A tyrosine sits near the end of a helix in this target, a predicted transcriptional regulator from Bacillales, offering both an aromatic ring to pack against and a hydroxyl for hydrogen bonding. Aliphatic, amide and charged side chains make up most of the site around it. The binder is a nanobody, numbered here sequentially along its chain, as is the target. All structures and binding effects below are computed, and none has been measured.

Target sequence: MPTLGERIKQLREQNNLTQKKLAEILGFKSVRAAQYIEADQRGLDHLSIIILADYFDVSLDYLVGRSDDPRRH

Starting nanobody: QVQLVESGGGLVQAGGSLRLSCAASGFTVSSYTMRWYRQAPGKEREWVAAITSRTGATYYADSVKGRFTISRDNAKNTVYLQMNSLKPEDTAVYYCNVIDYYSSPTPNNYWGQGTQVTVSA

Structure prediction before any mutation:
Amino acid sequence: MPTLGERIKQLREQNNLTQKKLAEILGFKSVRAAQYIEADQRGLDHLSIIILADYFDVSLDYLVGRSDDPRRH
Amino acid sequence: QVQLVESGGGLVQAGGSLRLSCAASGFTVSSYTMRWYRQAPGKEREWVAAITSRTGATYYADSVKGRFTISRDNAKNTVYLQMNSLKPEDTAVYYCNVIDYYSSPTPNNYWGQGTQVTVSA
């Protein structure tokens, strides 16, 4: 199962976003925060996880790597 | 059949305003996160703004914050981009976008044909 960081990277690339744009969506001041998150070197708080699931329009289980099904229920 | 049709582009002087429209068919705009992208000549397509399906929350690229506003009219199944205080750097083809994760495990990515915005100095 993909990690949270791996899943975020996949979704970002599918949405034609740079890591800088991802940081902007999450309200981070530095692209390094997005880089660390995608490399699994830094976690996300639950609010940021909800923001990403809503932005990418995918289930929380898909985003956190508990499922390969992105559909929301 | 999913279709996205952008309109409202044109030529405007710096400091001016335009409102772009994205008329959608084949799906309900309030059920999906809707996005605007732009592509300037010789550059890669870049994300500009999004409005989410669940809460209608809005997100903006730093380069347009405070100047651009994304909105939607669910009765008309249409998404808008109000662009104020336009700069020559905003010159680009603007695209409306939706990604459908609901229909299959492989996402379906839909784009309109785009509308040209040209901002003269």

Each candidate is built from the working design, the best so far, and compared with it.

## Candidate 1: I99Q

As a result of I99Q, predicted affinity decreases. The edit swaps a branched hydrocarbon in CDR3 for a polar amide. Neither version can be placed reliably on the target, so contacts cannot explain the loss. The starting nanobody remains the working design.

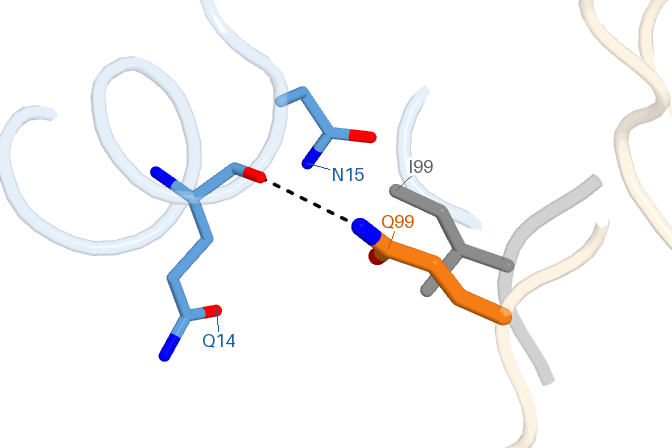
I99Q beside target Q14 and N15, with the old side chain gray, the new one orange and target residues blue. These views use one predicted model apiece and draw its polar contacts as dashes; the discussion ignores those that don't recur across predictions.

## Candidate 2: Y101W

Y101W improves predicted binding, and the nanobody now adopts a well-defined pose. The CDR3 tryptophan rests against target L11, D57, V58 and P70 and hydrogen-bonds to the backbone of target F56. A broad ring plausibly suits this largely nonpolar patch, though the tyrosine's uncertain placement prevents a direct comparison. Y101W is carried forward.

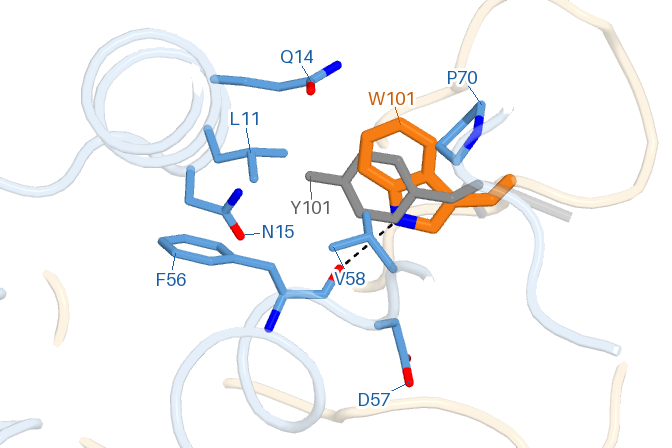
Y101W among target L11, F56, D57, V58 and P70.

## Candidate 3: R54D

Once R54D is introduced, the modelled interaction weakens sharply and the pose becomes uncertain. Binder R54, in CDR2, forms a salt bridge with target D54 while lying near target R72. Aspartate would relieve the repulsion from R72 but set two acids together, which probably costs more. The working design keeps R54.

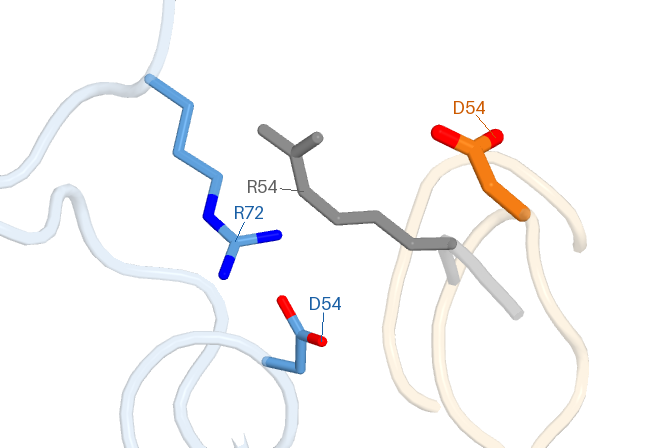
R54D laid onto the working design's pose, with target D54 and R72.

## Candidate 4: T33S

Once T33S is made, the predicted interaction is severely undermined. In CDR1, T33 hydrogen-bonds to the backbone of target D54 and Y55, packs against Y55, and bonds to target D57 through its own backbone. Serine keeps the hydroxyl but lacks the methyl group, and no clear pose emerges. Lost packing may matter in this sequence context. The edit is dropped.

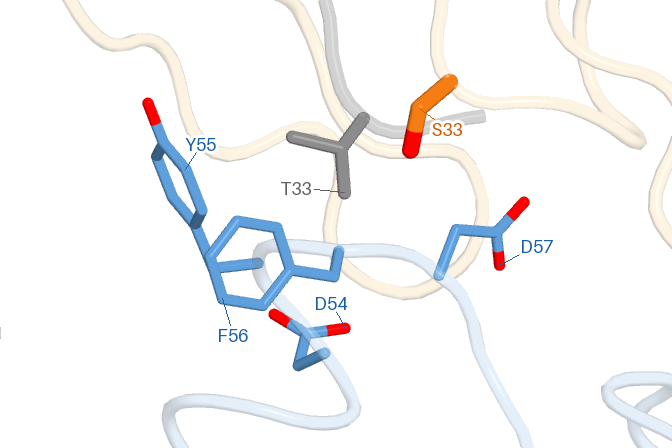
T33S beside target D54, Y55, F56 and D57.

## Candidate 5: A50S

Adding A50S to the binder is expected to make binding much weaker. The methyl of A50, in CDR2, lies against target Y55, whereas the serine variant has no dependable placement. A hydroxyl here may crowd the ring or be buried without a partner. Alanine stays.

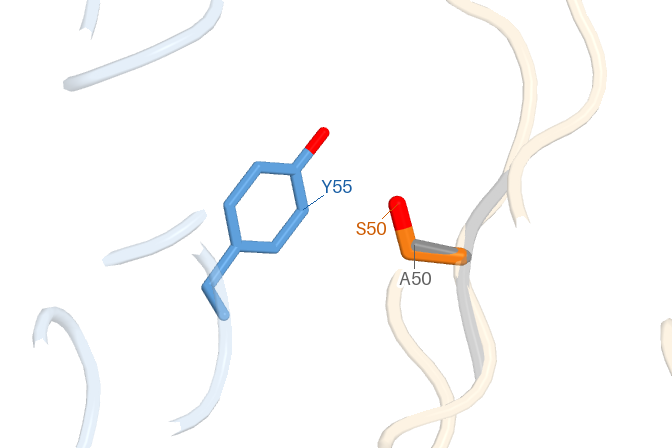
A50S overlaid on the working design's pose, next to target Y55.

## Candidate 6: Y32N+T33R+Y102F

From what the model says, Y32N+T33R+Y102F likely diminishes binding greatly. Beforehand, binder Y32 grazes target D57, T33 bonds to the target backbone, and Y102 leans on target R71. Afterwards the pose is unresolved. A long arginine in threonine's close-fitting position is a reasonable suspect, but the three effects cannot be separated. None of the edits is kept.

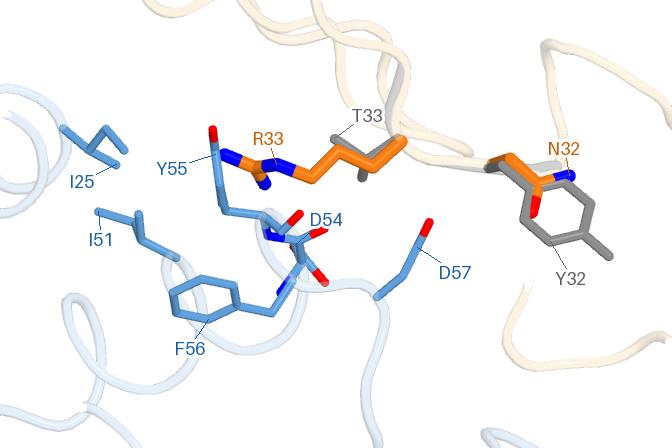
T33R and Y32N laid onto the working design's pose, near target D54, Y55 and D57.

## Candidate 7: R35N+I99M+S104I

As a result of R35N+I99M+S104I, computed affinity falls steeply, leaving no reliable pose. Binder R35, in CDR1, hydrogen-bonds to target N15 and Y55, including the Y55 backbone, and packs against that tyrosine. Binder I99 only brushes target Q14 and N15, as S104 does target R71. Asparagine may be too short to replace the arginine, although the other edits could contribute. All three are discarded.

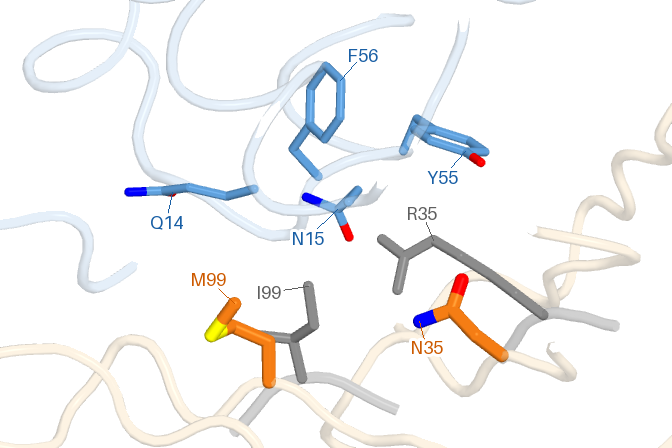
R35N and I99M with target Q14, N15, Y55 and F56.

## Candidate 8: Y102R

Y102R greatly weakens predicted binding. The CDR3 tyrosine lies against target R71, and with arginine in its place the model cannot settle on a pose. Trading ring packing for a like charge may be unfavorable with the loop in its present form. The working design is unchanged.

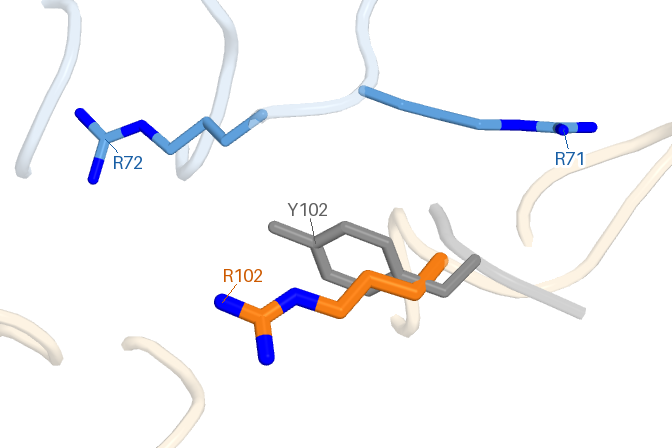
Y102R overlaid on the working design's pose, beside target R71 and R72.

## Candidate 9: T33S+W101Y+Y102R

Once T33S+W101Y+Y102R is introduced, the modelled interaction strengthens. Binder Y101 retains the packing against target L11, V58 and P70. It gives up tryptophan's contacts with target F56 and D57 but hydrogen-bonds to Q14 and N15. Binder S33 keeps the bond to the target D54 backbone and rests against D57, losing threonine's other contacts, while R102 hardly reaches target R71. Elsewhere, binder I99 gains packing against target N15, and binder N109 loses a bond to the target Q14 backbone.

T33S and Y102R each did badly alone, and Y101 was present in the poorly defined start. The gain therefore seems to belong to the combination, perhaps through a small shift in seating. All three edits enter the working design.

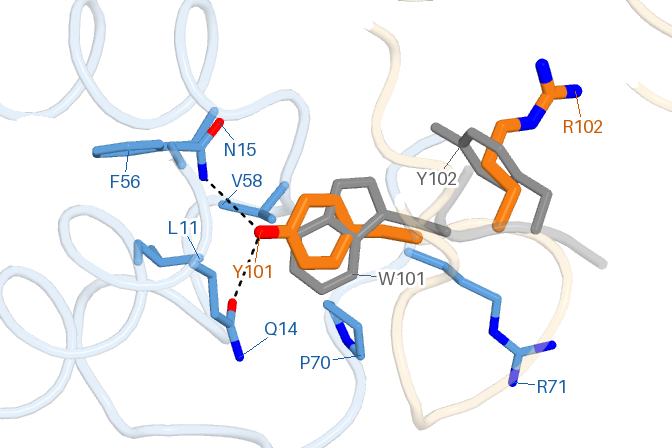
W101Y and Y102R among target L11, Q14, N15, V58, P70 and R71.

## Candidate 10: Y32D

Once Y32D is made, the computed interaction is badly undermined and the pose is no longer clear. Binder Y32 makes only glancing contact with target D57, but aspartate would put a negative charge near that acid. Repulsion can plausibly matter even where packing is minimal. Y32 stays.

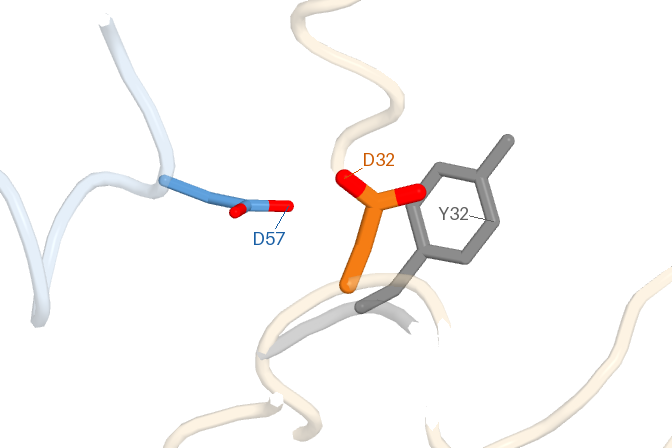
Y32D laid onto the working design's pose, near target D57.

## Candidate 11: S33Y+S53T+R102K

Adding S33Y+S53T+R102K should, by prediction, make binding far weaker. Binder S33 and S53 hydrogen-bond to the target's D54 backbone and to D57, respectively, while R102 skims target R71. The variant cannot be placed with confidence. Extra bulk at the two serines may crowd the interface, but no edit is isolated, and none is retained.

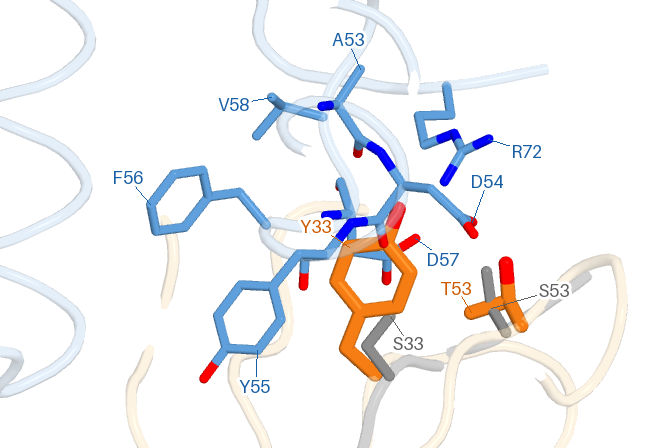
S33Y and S53T overlaid on the working design's pose, with target D54, Y55, D57 and R72.

## Candidate 12: Y59N

According to the model, Y59N likely diminishes binding by a wide margin. In CDR2, Y59 covers target I25 and I51. A short, polar asparagine is probably a poor partner for these hydrophobic side chains, and the pose becomes uncertain. The tyrosine is kept.

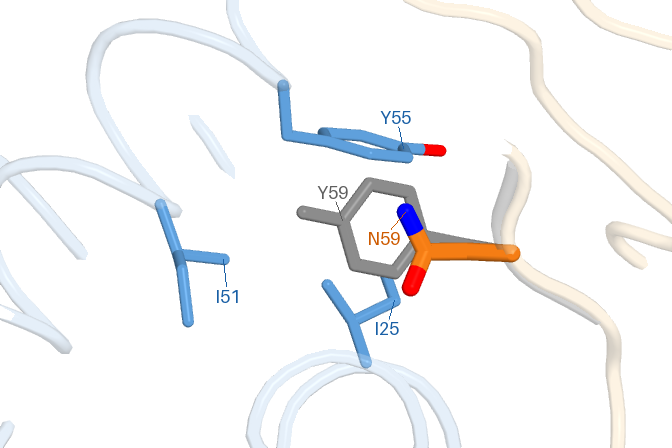
Y59N laid onto the working design's pose, beside target I25, I51 and Y55.

## Candidate 13: Y101R

As a result of Y101R, predicted affinity drops sharply, with no trustworthy pose. Binder Y101 both packs against target L11, V58 and P70 and bonds to Q14 and N15. Arginine can donate hydrogen bonds, but its charge and flexibility presumably suit the nonpolar patch poorly. The edit is rejected.

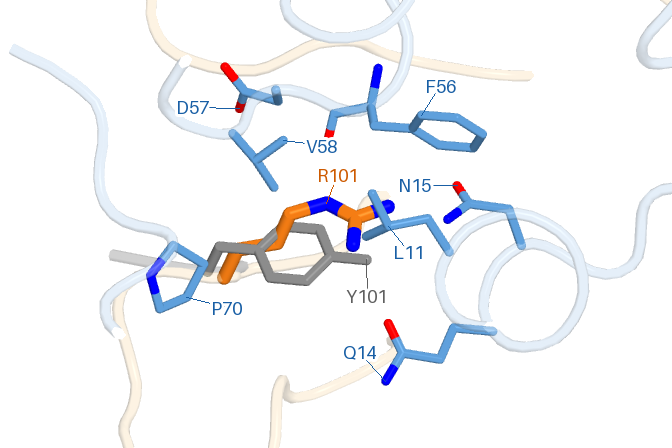
Y101R overlaid on the working design's pose, among target L11, Q14, N15, V58 and P70.

## Candidate 14: R35V

R35V severely weakens modelled binding and leaves the placement unresolved. Binder R35 links target N15 to the Y55 backbone through hydrogen bonds. Valine has neither the reach nor the donors to do so, which suggests that this link matters. R35 remains.

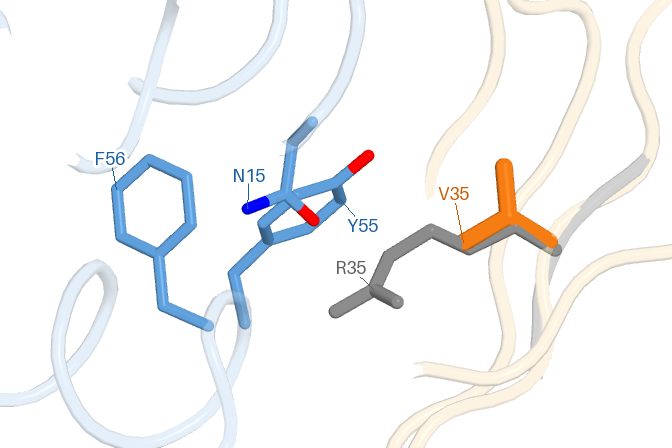
R35V laid onto the working design's pose, with target N15, Y55 and F56.

## Candidate 15: Y101T

Once Y101T is introduced, the predicted interaction weakens greatly and the pose loses definition. Threonine retains a hydroxyl, but it is probably too short to reach target Q14 and N15 or to cover L11, V58 and P70 as tyrosine does. Binder Y101 stays.

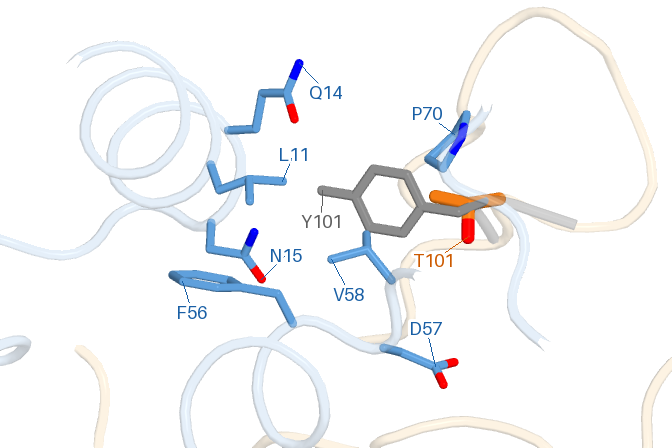
Y101T overlaid on the working design's pose, near target L11, Q14, N15, V58 and P70.

## Candidate 16: R102Q

Once R102Q is made, the computed interaction is strengthened. Where arginine scarcely meets target R71, glutamine packs against it and hydrogen-bonds to the backbone of target D57 and R72. A neutral amide can probably approach this positively charged stretch more easily. Binder S33 also gains a bond from its backbone to target D57, and Y101 adds packing against target F56. R102Q is carried forward.

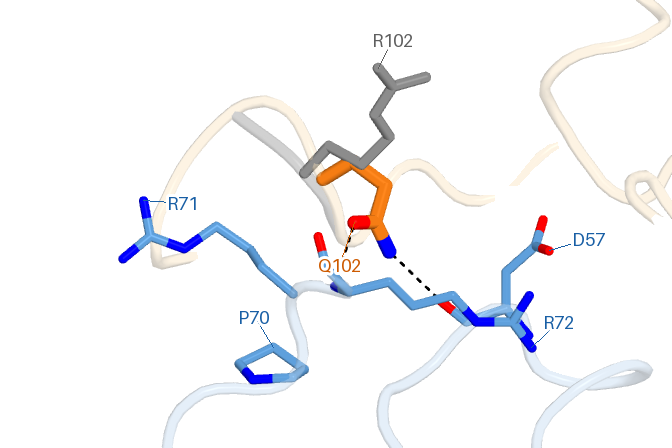
R102Q with target D57, P70, R71 and R72.

## Candidate 17: Y32I+R35Y+Y101S

From what the model says, Y32I+R35Y+Y101S likely diminishes binding drastically, and no firm pose remains. Binder Y32 only brushes target D57, but R35 bonds to target N15 and Y55, and Y101 spans the nonpolar patch and its neighboring amides. Losing those two side chains fits the earlier single edits, though each one's share is unknown. The working design stands.

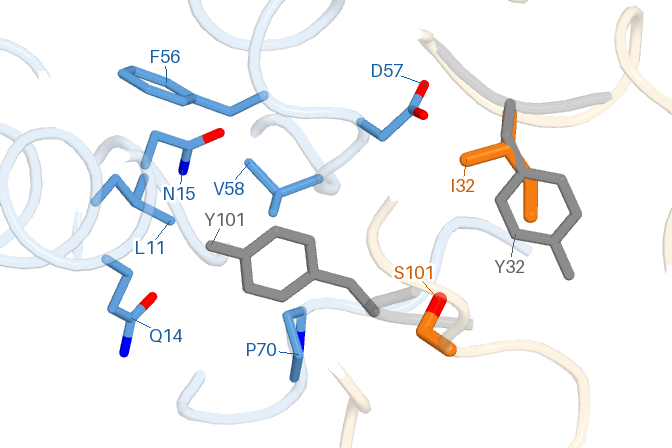
Y101S and Y32I laid onto the working design's pose, with target L11, F56, D57, V58 and P70.

## The resulting design

The best design is candidate 16, which differs from the start by T33S+Y102Q. It is predicted to bind far better than the start, with a confidently modelled interface.

Final sequence: QVQLVESGGGLVQAGGSLRLSCAASGFTVSSYSMRWYRQAPGKEREWVAAITSRTGATYYADSVKGRFTISRDNAKNTVYLQMNSLKPEDTAVYYCNVIDYQSSPTPNNYWGQGTQVTVSA

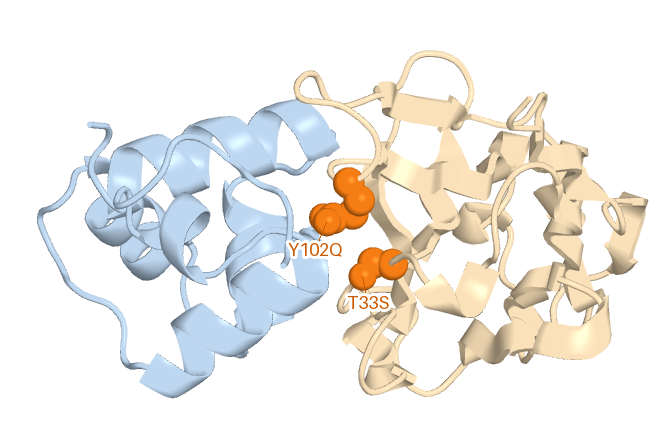
The whole final complex, with the target pale blue, the binder pale orange and side chains that differ from the start as orange spheres.

## What this target wants

The predictions favor surrounding target Y55 with a long hydrogen-bond donor at binder position 35, a small nonpolar residue at 50, and framework W47. Nearby, binder Y59 supplies a ring to cover target I25 and I51. Framework Y37 bonds to the target N15 backbone and E46 forms a salt bridge with target K21, although no candidate tests the framework.

In CDR3, the favored pair is an aromatic at 101, over target L11, V58 and P70, and a neutral amide at 102 that reaches the target backbone. Small hydroxyl side chains at binder positions 33 and 53 suit target D54 and D57.

The predictions argue against acids at binder positions 32 and 54, a hydroxyl at 50, shorter side chains at 35 and 59, and loss of the ring at 101. Bulk at 33 also looks unfavorable, though it appears only in combinations. Positions 33, 101 and 102 are best judged together, since edits that lower predicted binding alone can raise it as part of a set.